Interviewer: The target is a DprA winged helix domain-containing protein from unclassified Acidobacteriota: MQAEKPEAEQRNLLVAAALNGSEKKLYELLNTEEPLVIDDIVERSGLNSSEVLATLFTLEMKGIIRQLPGKQFSKVLL

The starting binder is this nanobody: QVQLVESGGGLVQAGDSLTLSCAASGRTDYIIIVGWFRQHPGKEREFVASISWIGGTTYYADSVKGRFTISRDDVKNMVYLQMNSLKPEDTAVYYCAAVLPRREGDVRRLYLYWGQGTQVTVSS

This is the structural model for those sequences.
Amino acid sequence: MQAEKPEAEQRNLLVAAALNGSEKKLYELLNTEEPLVIDDIVERSGLNSSEVLATLFTLEMKGIIRQLPGKQFSKVLL
Amino acid sequence: QVQLVESGGGLVQAGDSLTLSCAASGRTDYIIIVGWFRQHPGKEREFVASISWIGGTTYYADSVKGRFTISRDDVKNMVYLQMNSLKPEDTAVYYCAAVLPRREGDVRRLYLYWGQGTQVTVSS
Repeated sequence: MQAEKPEAEQRNLLVAAALNGSEKKLYELLNTEEPLVIDDIVERSGLNSSEVLATLFTLEMKGIIRQLPGKQFSKVLL
Repeated sequence: QVQLVESGGGLVQAGDSLTLSCAASGRTDYIIIVGWFRQHPGKEREFVASISWIGGTTYYADSVKGRFTISRDDVKNMVYLQMNSLKPEDTAVYYCAAVLPRREGDVRRLYLYWGQGTQVTVSS
């Protein structure tokens, strides 16, 4: 927490604010280092599979997450 | 690269309304979100409101919720901040900010871009 500069904090705040409830939930589950597979995302989020897929698609179109081989997803670097 | 230019600031009285504008130019098709921040004298910039480029999701700081409204005009690439029921504590320099991705080698990173700010002064 203390390692982030004020401008990075402001950027991160705006990114989070760009997201609706489901998008924010999935975005907060993901990280930049360890991609998650769709099945794990469904389990951890509590959302159904179709909602997860649609939400991941929207997040990817917004440019803040990326898909990796093996149906894995991670955040774009901050 | 994006350029942001704020306008609409000025001196008003408590209870008045004022509309700020943020004109975006450049790589506007890559914008993820636009927000307004404000900076009181001697303090760090604080978040005010934001609107996502895709979906139009809005979010407000508690201190302005119910009084301020953020909106956008897709045709003109404009973002507006309608400020109603202004209070002396709303006095600040208001900055428009945008988040866009940029490619750095093999990766993409999210960058924050700022306008130059517009002064809002609310006298009692």

Designer: Every structure and every effect on binding here is a computed prediction rather than a measurement.

Interviewer: Numbering sequentially along each chain, would the binder bind better or worse after S52E and T57D?

Designer: Worse, by prediction. Binder Ser52 rests against target Ala18, and Thr57 grazes the target from Ala17 to Asn20. The variant has no reliable placement, but two acids may suit that uncharged patch poorly.

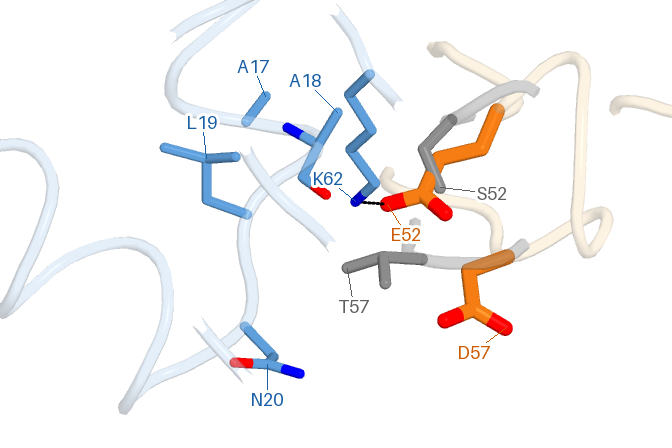
S52E and T57D are shown with target Ala17 to Asn20, with old side chains gray, new ones orange and target residues blue. Here and below, any dashes link polar atoms that lie close in one sampled model; the description keeps to bonds found in a majority of the models.

Interviewer: Is S50T with V99T and L110G a gain or a loss?

Designer: A predicted loss. Binder Ser50 skims the target helix, Val99 meets target Arg11 and Leu14, and Leu110 meets target Val76 and Leu78. The new contacts are uncertain, though glycine removes a nonpolar side chain and may loosen the CDR3 loop.

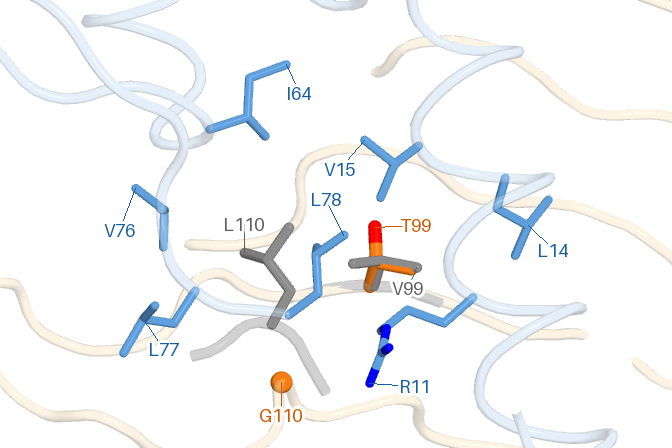
L110G and V99T are overlaid on the parent pose, with target Arg11, Leu14 and Val76 to Leu78.

Interviewer: Do I33P and L112Y make it bind more tightly than the parent sequence?

Designer: No, predicted binding is weaker. Binder Ile33 covers target Leu14, Ala17 and Ala18, while Leu112 lies against target Glu7, Gln10 and Arg11. No dependable pose emerges; proline could distort the backbone, or tyrosine could crowd the helix.

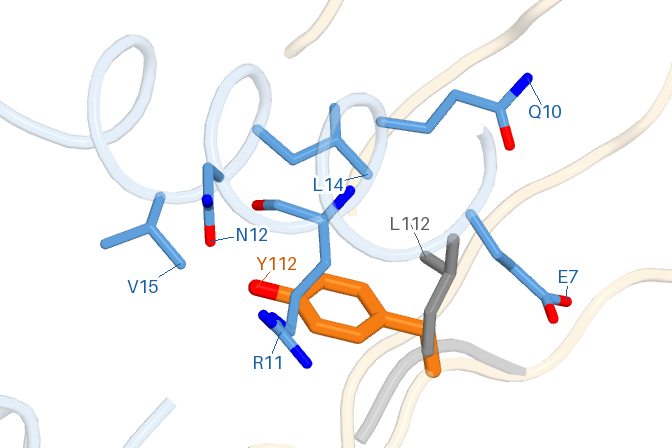
L112Y is overlaid on the parent pose, with target Glu7, Gln10 and Arg11.

Interviewer: Better or worse after I54W, Y59M and P101V?

Designer: Better, as modelled, so this becomes the parent sequence. In CDR2, Trp54 keeps the contact with target Lys62, and Met59 the one with target Ala17. Binder Val101 brushes target Gly63, where proline had no steady contact, while binder Trp114 loses its hydrogen bond to target Glu7. A broad ring may cover lysine's carbon chain better, but no swap is isolated.

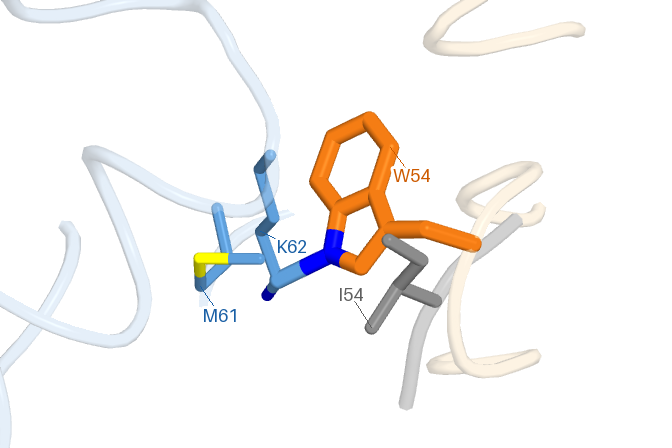
I54W is shown with target Met61 and Lys62.

Interviewer: Is W54R with L110E a gain or a loss?

Designer: A large predicted loss, with no trustworthy pose. Arginine would bring a like charge toward target Lys62, and glutamate would put a charge where leucine lies against the target's nonpolar Val76 and Leu78.

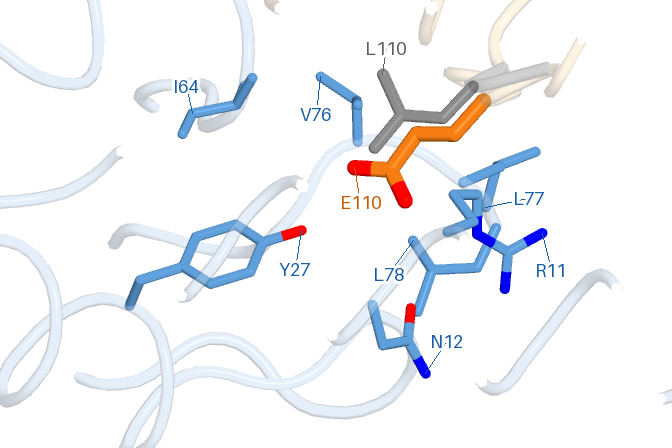
L110E is overlaid on the parent pose, with target Val76 to Leu78.

Interviewer: Do W54E and L110W tighten binding?

Designer: No, it is expected to be far weaker. Glutamate could in principle pair with target Lys62, but no reliable structure supports that. Losing the ring there, or crowding target Val76 and Leu78 with tryptophan, may be the cost.

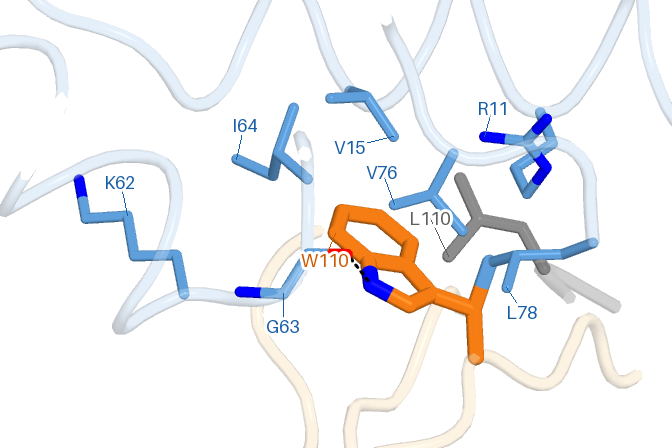
L110W is shown with target Ile64, Val76 and Leu78.

Interviewer: Better or worse after I33V, T57F and M59Y?

Designer: Far better in the prediction, and all three carry forward. Binder Val33 still touches target Leu14 and Ala18, and the restored Tyr59 meets target Ala17, as methionine does. Binder Phe57 settles against target Ala18, which threonine only grazes. Fuller nonpolar coverage may help, though the credit belongs to the set.

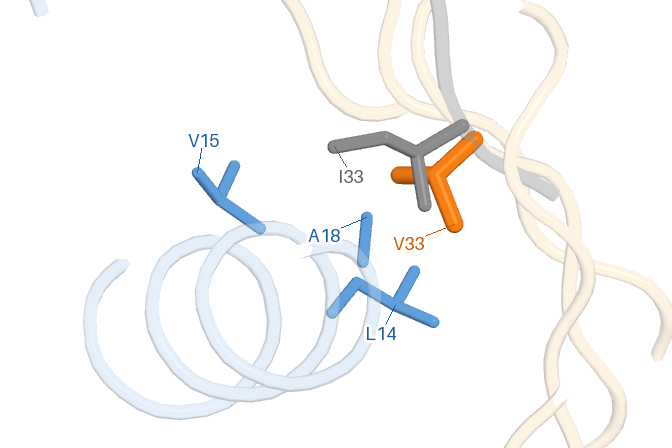
I33V is shown with target Leu14, Val15 and Ala18.

Interviewer: Is the step with F57Y, R108L and R109M a gain or a loss?

Designer: A heavy computed loss. Binder Arg108 and Arg109 hydrogen-bond to the backbone of target Leu77 and Leu78, respectively. The variant's placement is unclear; the swaps may unsettle that pairing, or add an unwelcome hydroxyl near target Ala18.

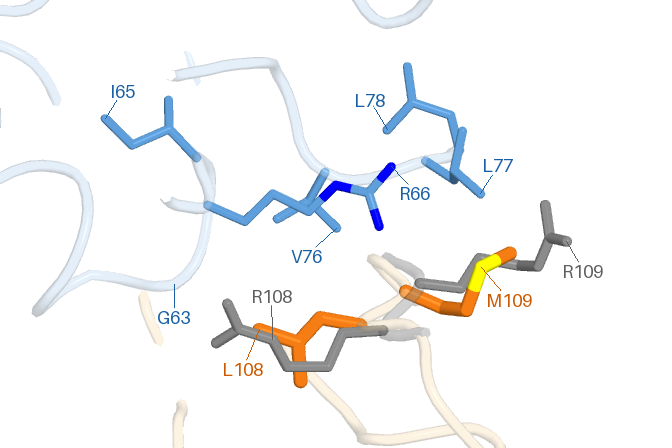
R108L and R109M are shown with target Val76 to Leu78.

Interviewer: Does it bind more tightly with V33L, Y59W and L110W?

Designer: No, modelled binding is much weaker. All three enlarge side chains already touching the target, at its Leu14, Ala17, Ala18, Val76 and Leu78. Crowding is plausible, but there is no firm pose to confirm it.

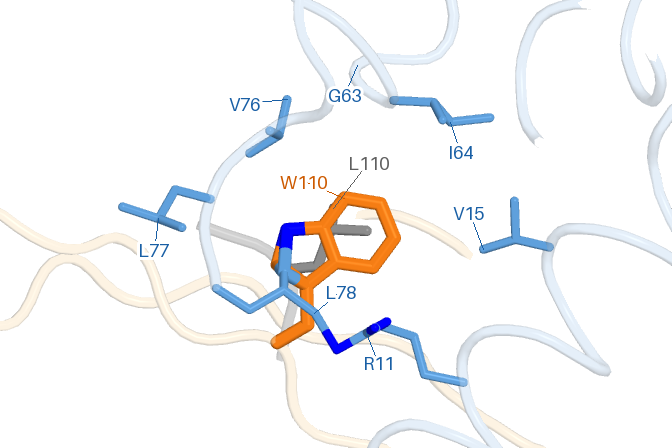
L110W is shown with target Arg11, Ile64 and Val76 to Leu78.

Interviewer: Better or worse after S50D, W54M and L110V?

Designer: Far worse, by prediction, with the new contacts unresolved. Aspartate brings charge near target Leu14, methionine gives up the ring against target Met61 and Lys62, and valine may not reach target Val76 and Leu78 as leucine does.

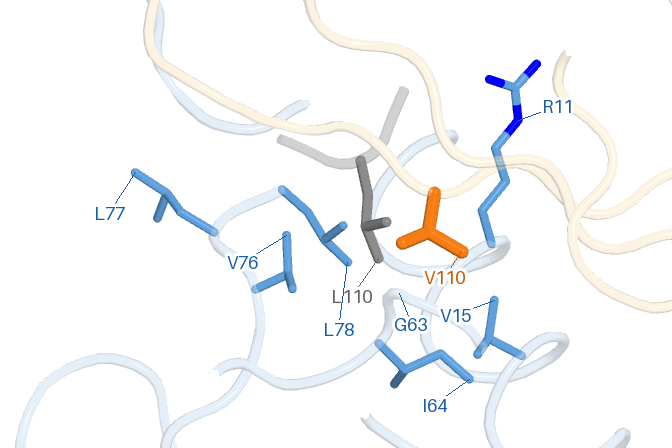
L110V is shown with target Val76 to Leu78.

Interviewer: Gain or loss for L110E with L112A?

Designer: A large predicted loss. The first leucine lies against the target's tail, the second against its Glu7 and Arg11. The variant cannot be placed reliably, but both swaps remove nonpolar surface that probably holds CDR3 down.

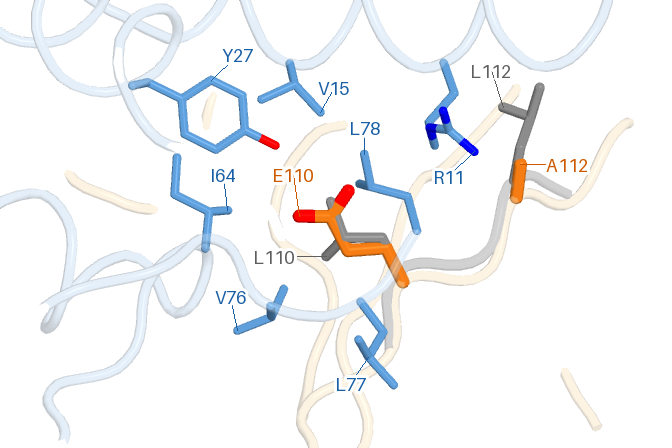
L110E and L112A are overlaid on the parent pose, with target Arg11 and Val76 to Leu78.

Interviewer: Is binding tighter with I32R, G35N and L110T?

Designer: No, it is computed to be far weaker. Binder Ile32 touches target Ile64, Gly35 sits close to target Leu14, and Leu110 holds the target's tail. Polar replacements may suit these greasy neighbors badly, though their positions are uncertain.

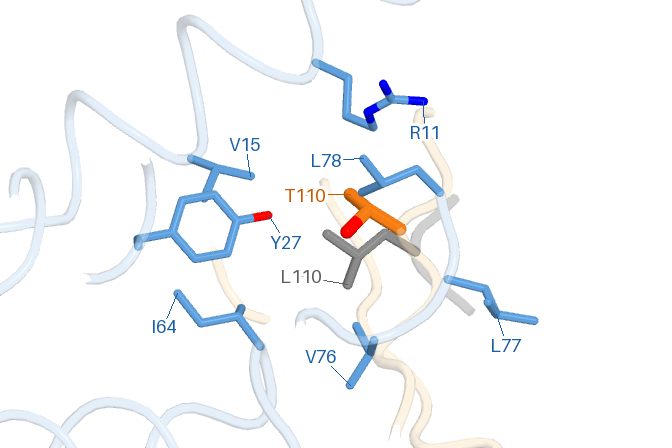
L110T is overlaid on the parent pose, with target Ile64 and Val76 to Leu78.

Interviewer: Better or worse after S50W, W54N and R109Y?

Designer: Much worse, as modelled, and without a settled pose. Tryptophan may not fit where serine skims target Leu14 and Ala17. The other swaps could disturb contacts with target Met61, Lys62 and Leu77.

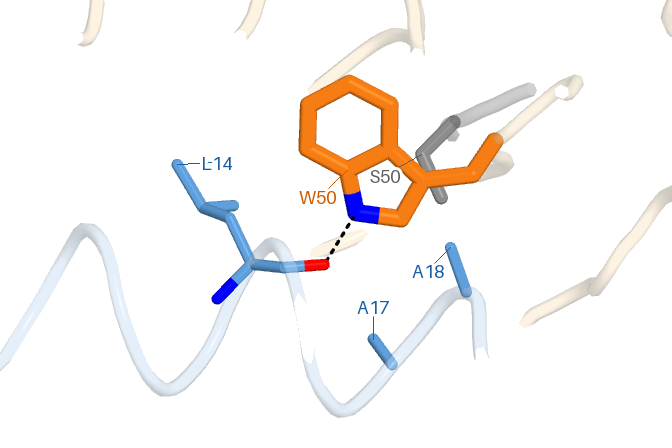
S50W is shown with target Leu14, Ala17 and Ala18.

Interviewer: Is S52N with F57L a gain or a loss?

Designer: A predicted gain, giving a new parent sequence. Binder Asn52 keeps serine's contact with target Ala18 and adds a hydrogen bond to its backbone. Binder position 57 shifts from target Ala18 to Leu19, and binder Trp54 now reaches both, although framework Phe47 loses contact with target Ala17. Helix ends often expose backbone groups, which may suit asparagine's longer reach, but either swap could be responsible.

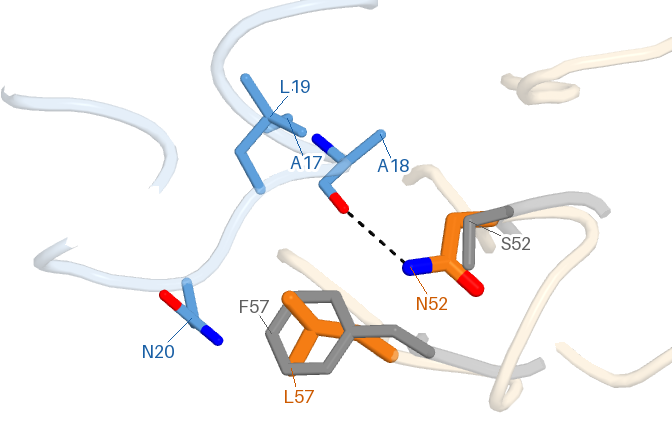
F57L and S52N are shown with target Ala17 to Asn20.

Interviewer: Do I32M, V101N and L112E tighten binding?

Designer: No, predicted binding is far weaker. Binder Ile32 and Val101 only brush the target around Ile64, while Leu112 lies against target Glu7 and Arg11. Glutamate could be repelled by one or attracted by the other, so without a dependable pose the cause stays open.

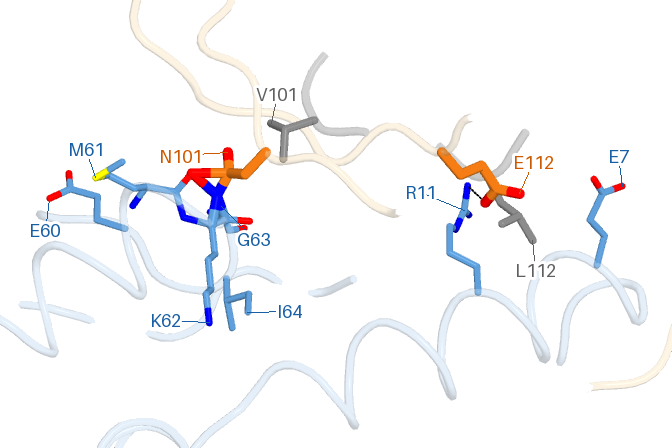
L112E and V101N are shown with target Glu7, Arg11, Gly63 and Ile64.

Interviewer: Better or worse after I32D, S50G and R109N?

Designer: Far worse, by computation. The new geometry is uncertain, but aspartate would put charge near target Ile64, and glycine drops a light contact with the helix. Asparagine may be too short to lie along target Leu77 and Leu78 as arginine does.

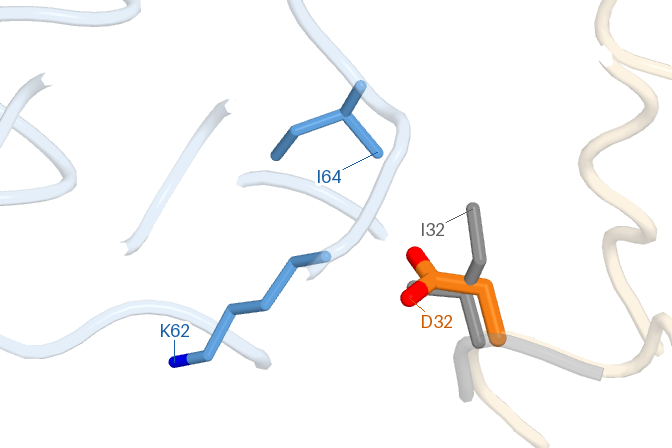
I32D is overlaid on the parent pose, with target Lys62 and Ile64.

Interviewer: Is the step with N52V and W54K a gain or a loss?

Designer: A large modelled loss, with no clear placement. Valine's side chain cannot hydrogen-bond to target Ala18. Lysine replaces a ring spanning target Ala18, Leu19 and Lys62, and may repel the last of these.

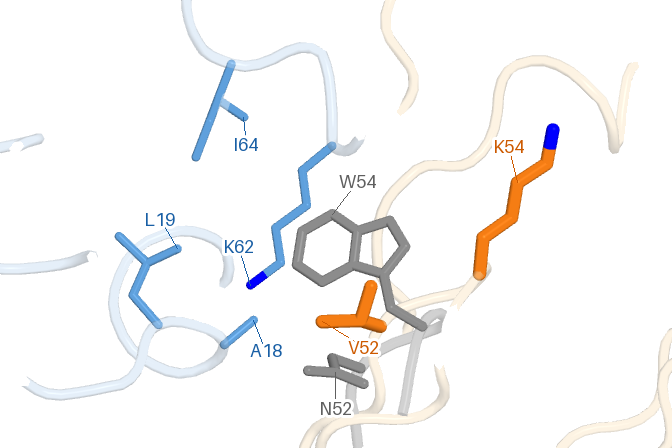
W54K and N52V are shown with target Ala18, Leu19 and Lys62.

Interviewer: Does it bind more tightly with W54I, V99L and R108P?

Designer: No, it is expected to bind far more weakly. Binder Arg108 hydrogen-bonds to the backbone of target Ile65 and pairs backbone to backbone with target Leu77. Proline has no hydrogen bond donor, which may matter. The pose is unreliable, however, and the size changes beside target Lys62 and Leu14 could also contribute.

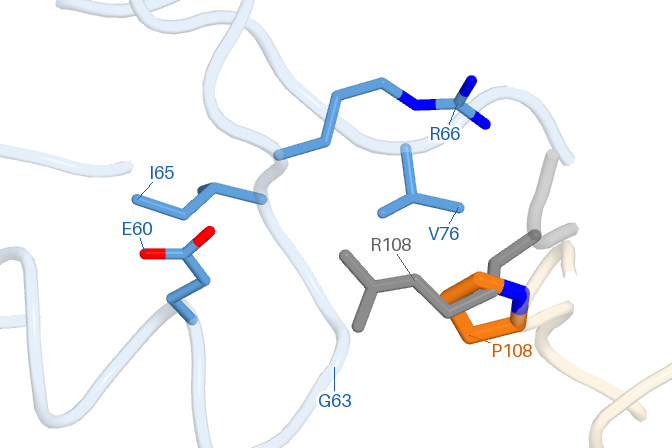
R108P is shown with target Gly63, Ile65 and Val76.

Interviewer: Which design comes out best overall?

Designer: The one carrying I33V, S52N, I54W, T57L and P101V, with a confidently modelled interface and far better predicted binding than the start: QVQLVESGGGLVQAGDSLTLSCAASGRTDYIIVVGWFRQHPGKEREFVASINWWGGLTYYADSVKGRFTISRDDVKNMVYLQMNSLKPEDTAVYYCAAVLVRREGDVRRLYLYWGQGTQVTVSS

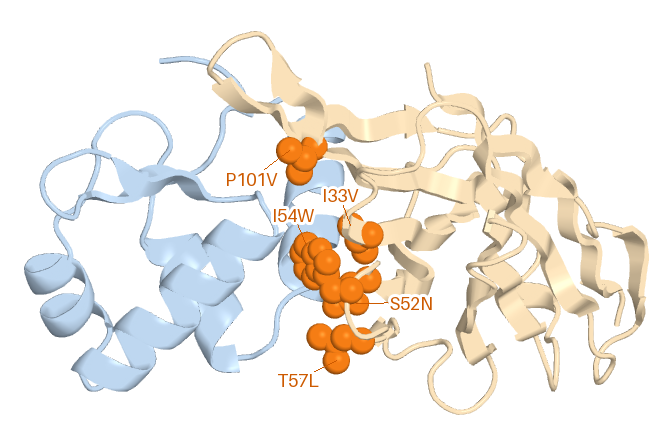
The final complex shows the target in pale blue and the binder in pale orange, with changed side chains as orange spheres.

Interviewer: What does this target want from a binder?

Designer: The predictions favor nonpolar cover along the target helix from Glu7 to Ala18, supplied by binder Val33, Phe37, Phe47, Tyr59, Val99, Leu112 and Trp114. Around target Ala18, Leu19 and Lys62, they favor a CDR2 with a neutral hydrogen bond donor at 52, a large aromatic at 54 and a nonpolar side chain at 57. They also favor keeping binder Val107 to Leu110 paired with the target's tail, with long arginines at 108 and 109 and leucine at 110.

They disfavor new charges beside nonpolar patches, proline at binder 33 or 108, and replacing binder Leu110 with anything smaller, bulkier or more polar. Steps that change binder Ile32, Ser50, Val99 or Leu112 also lose. Since every step combines swaps, these are patterns across variants rather than verdicts on single residues.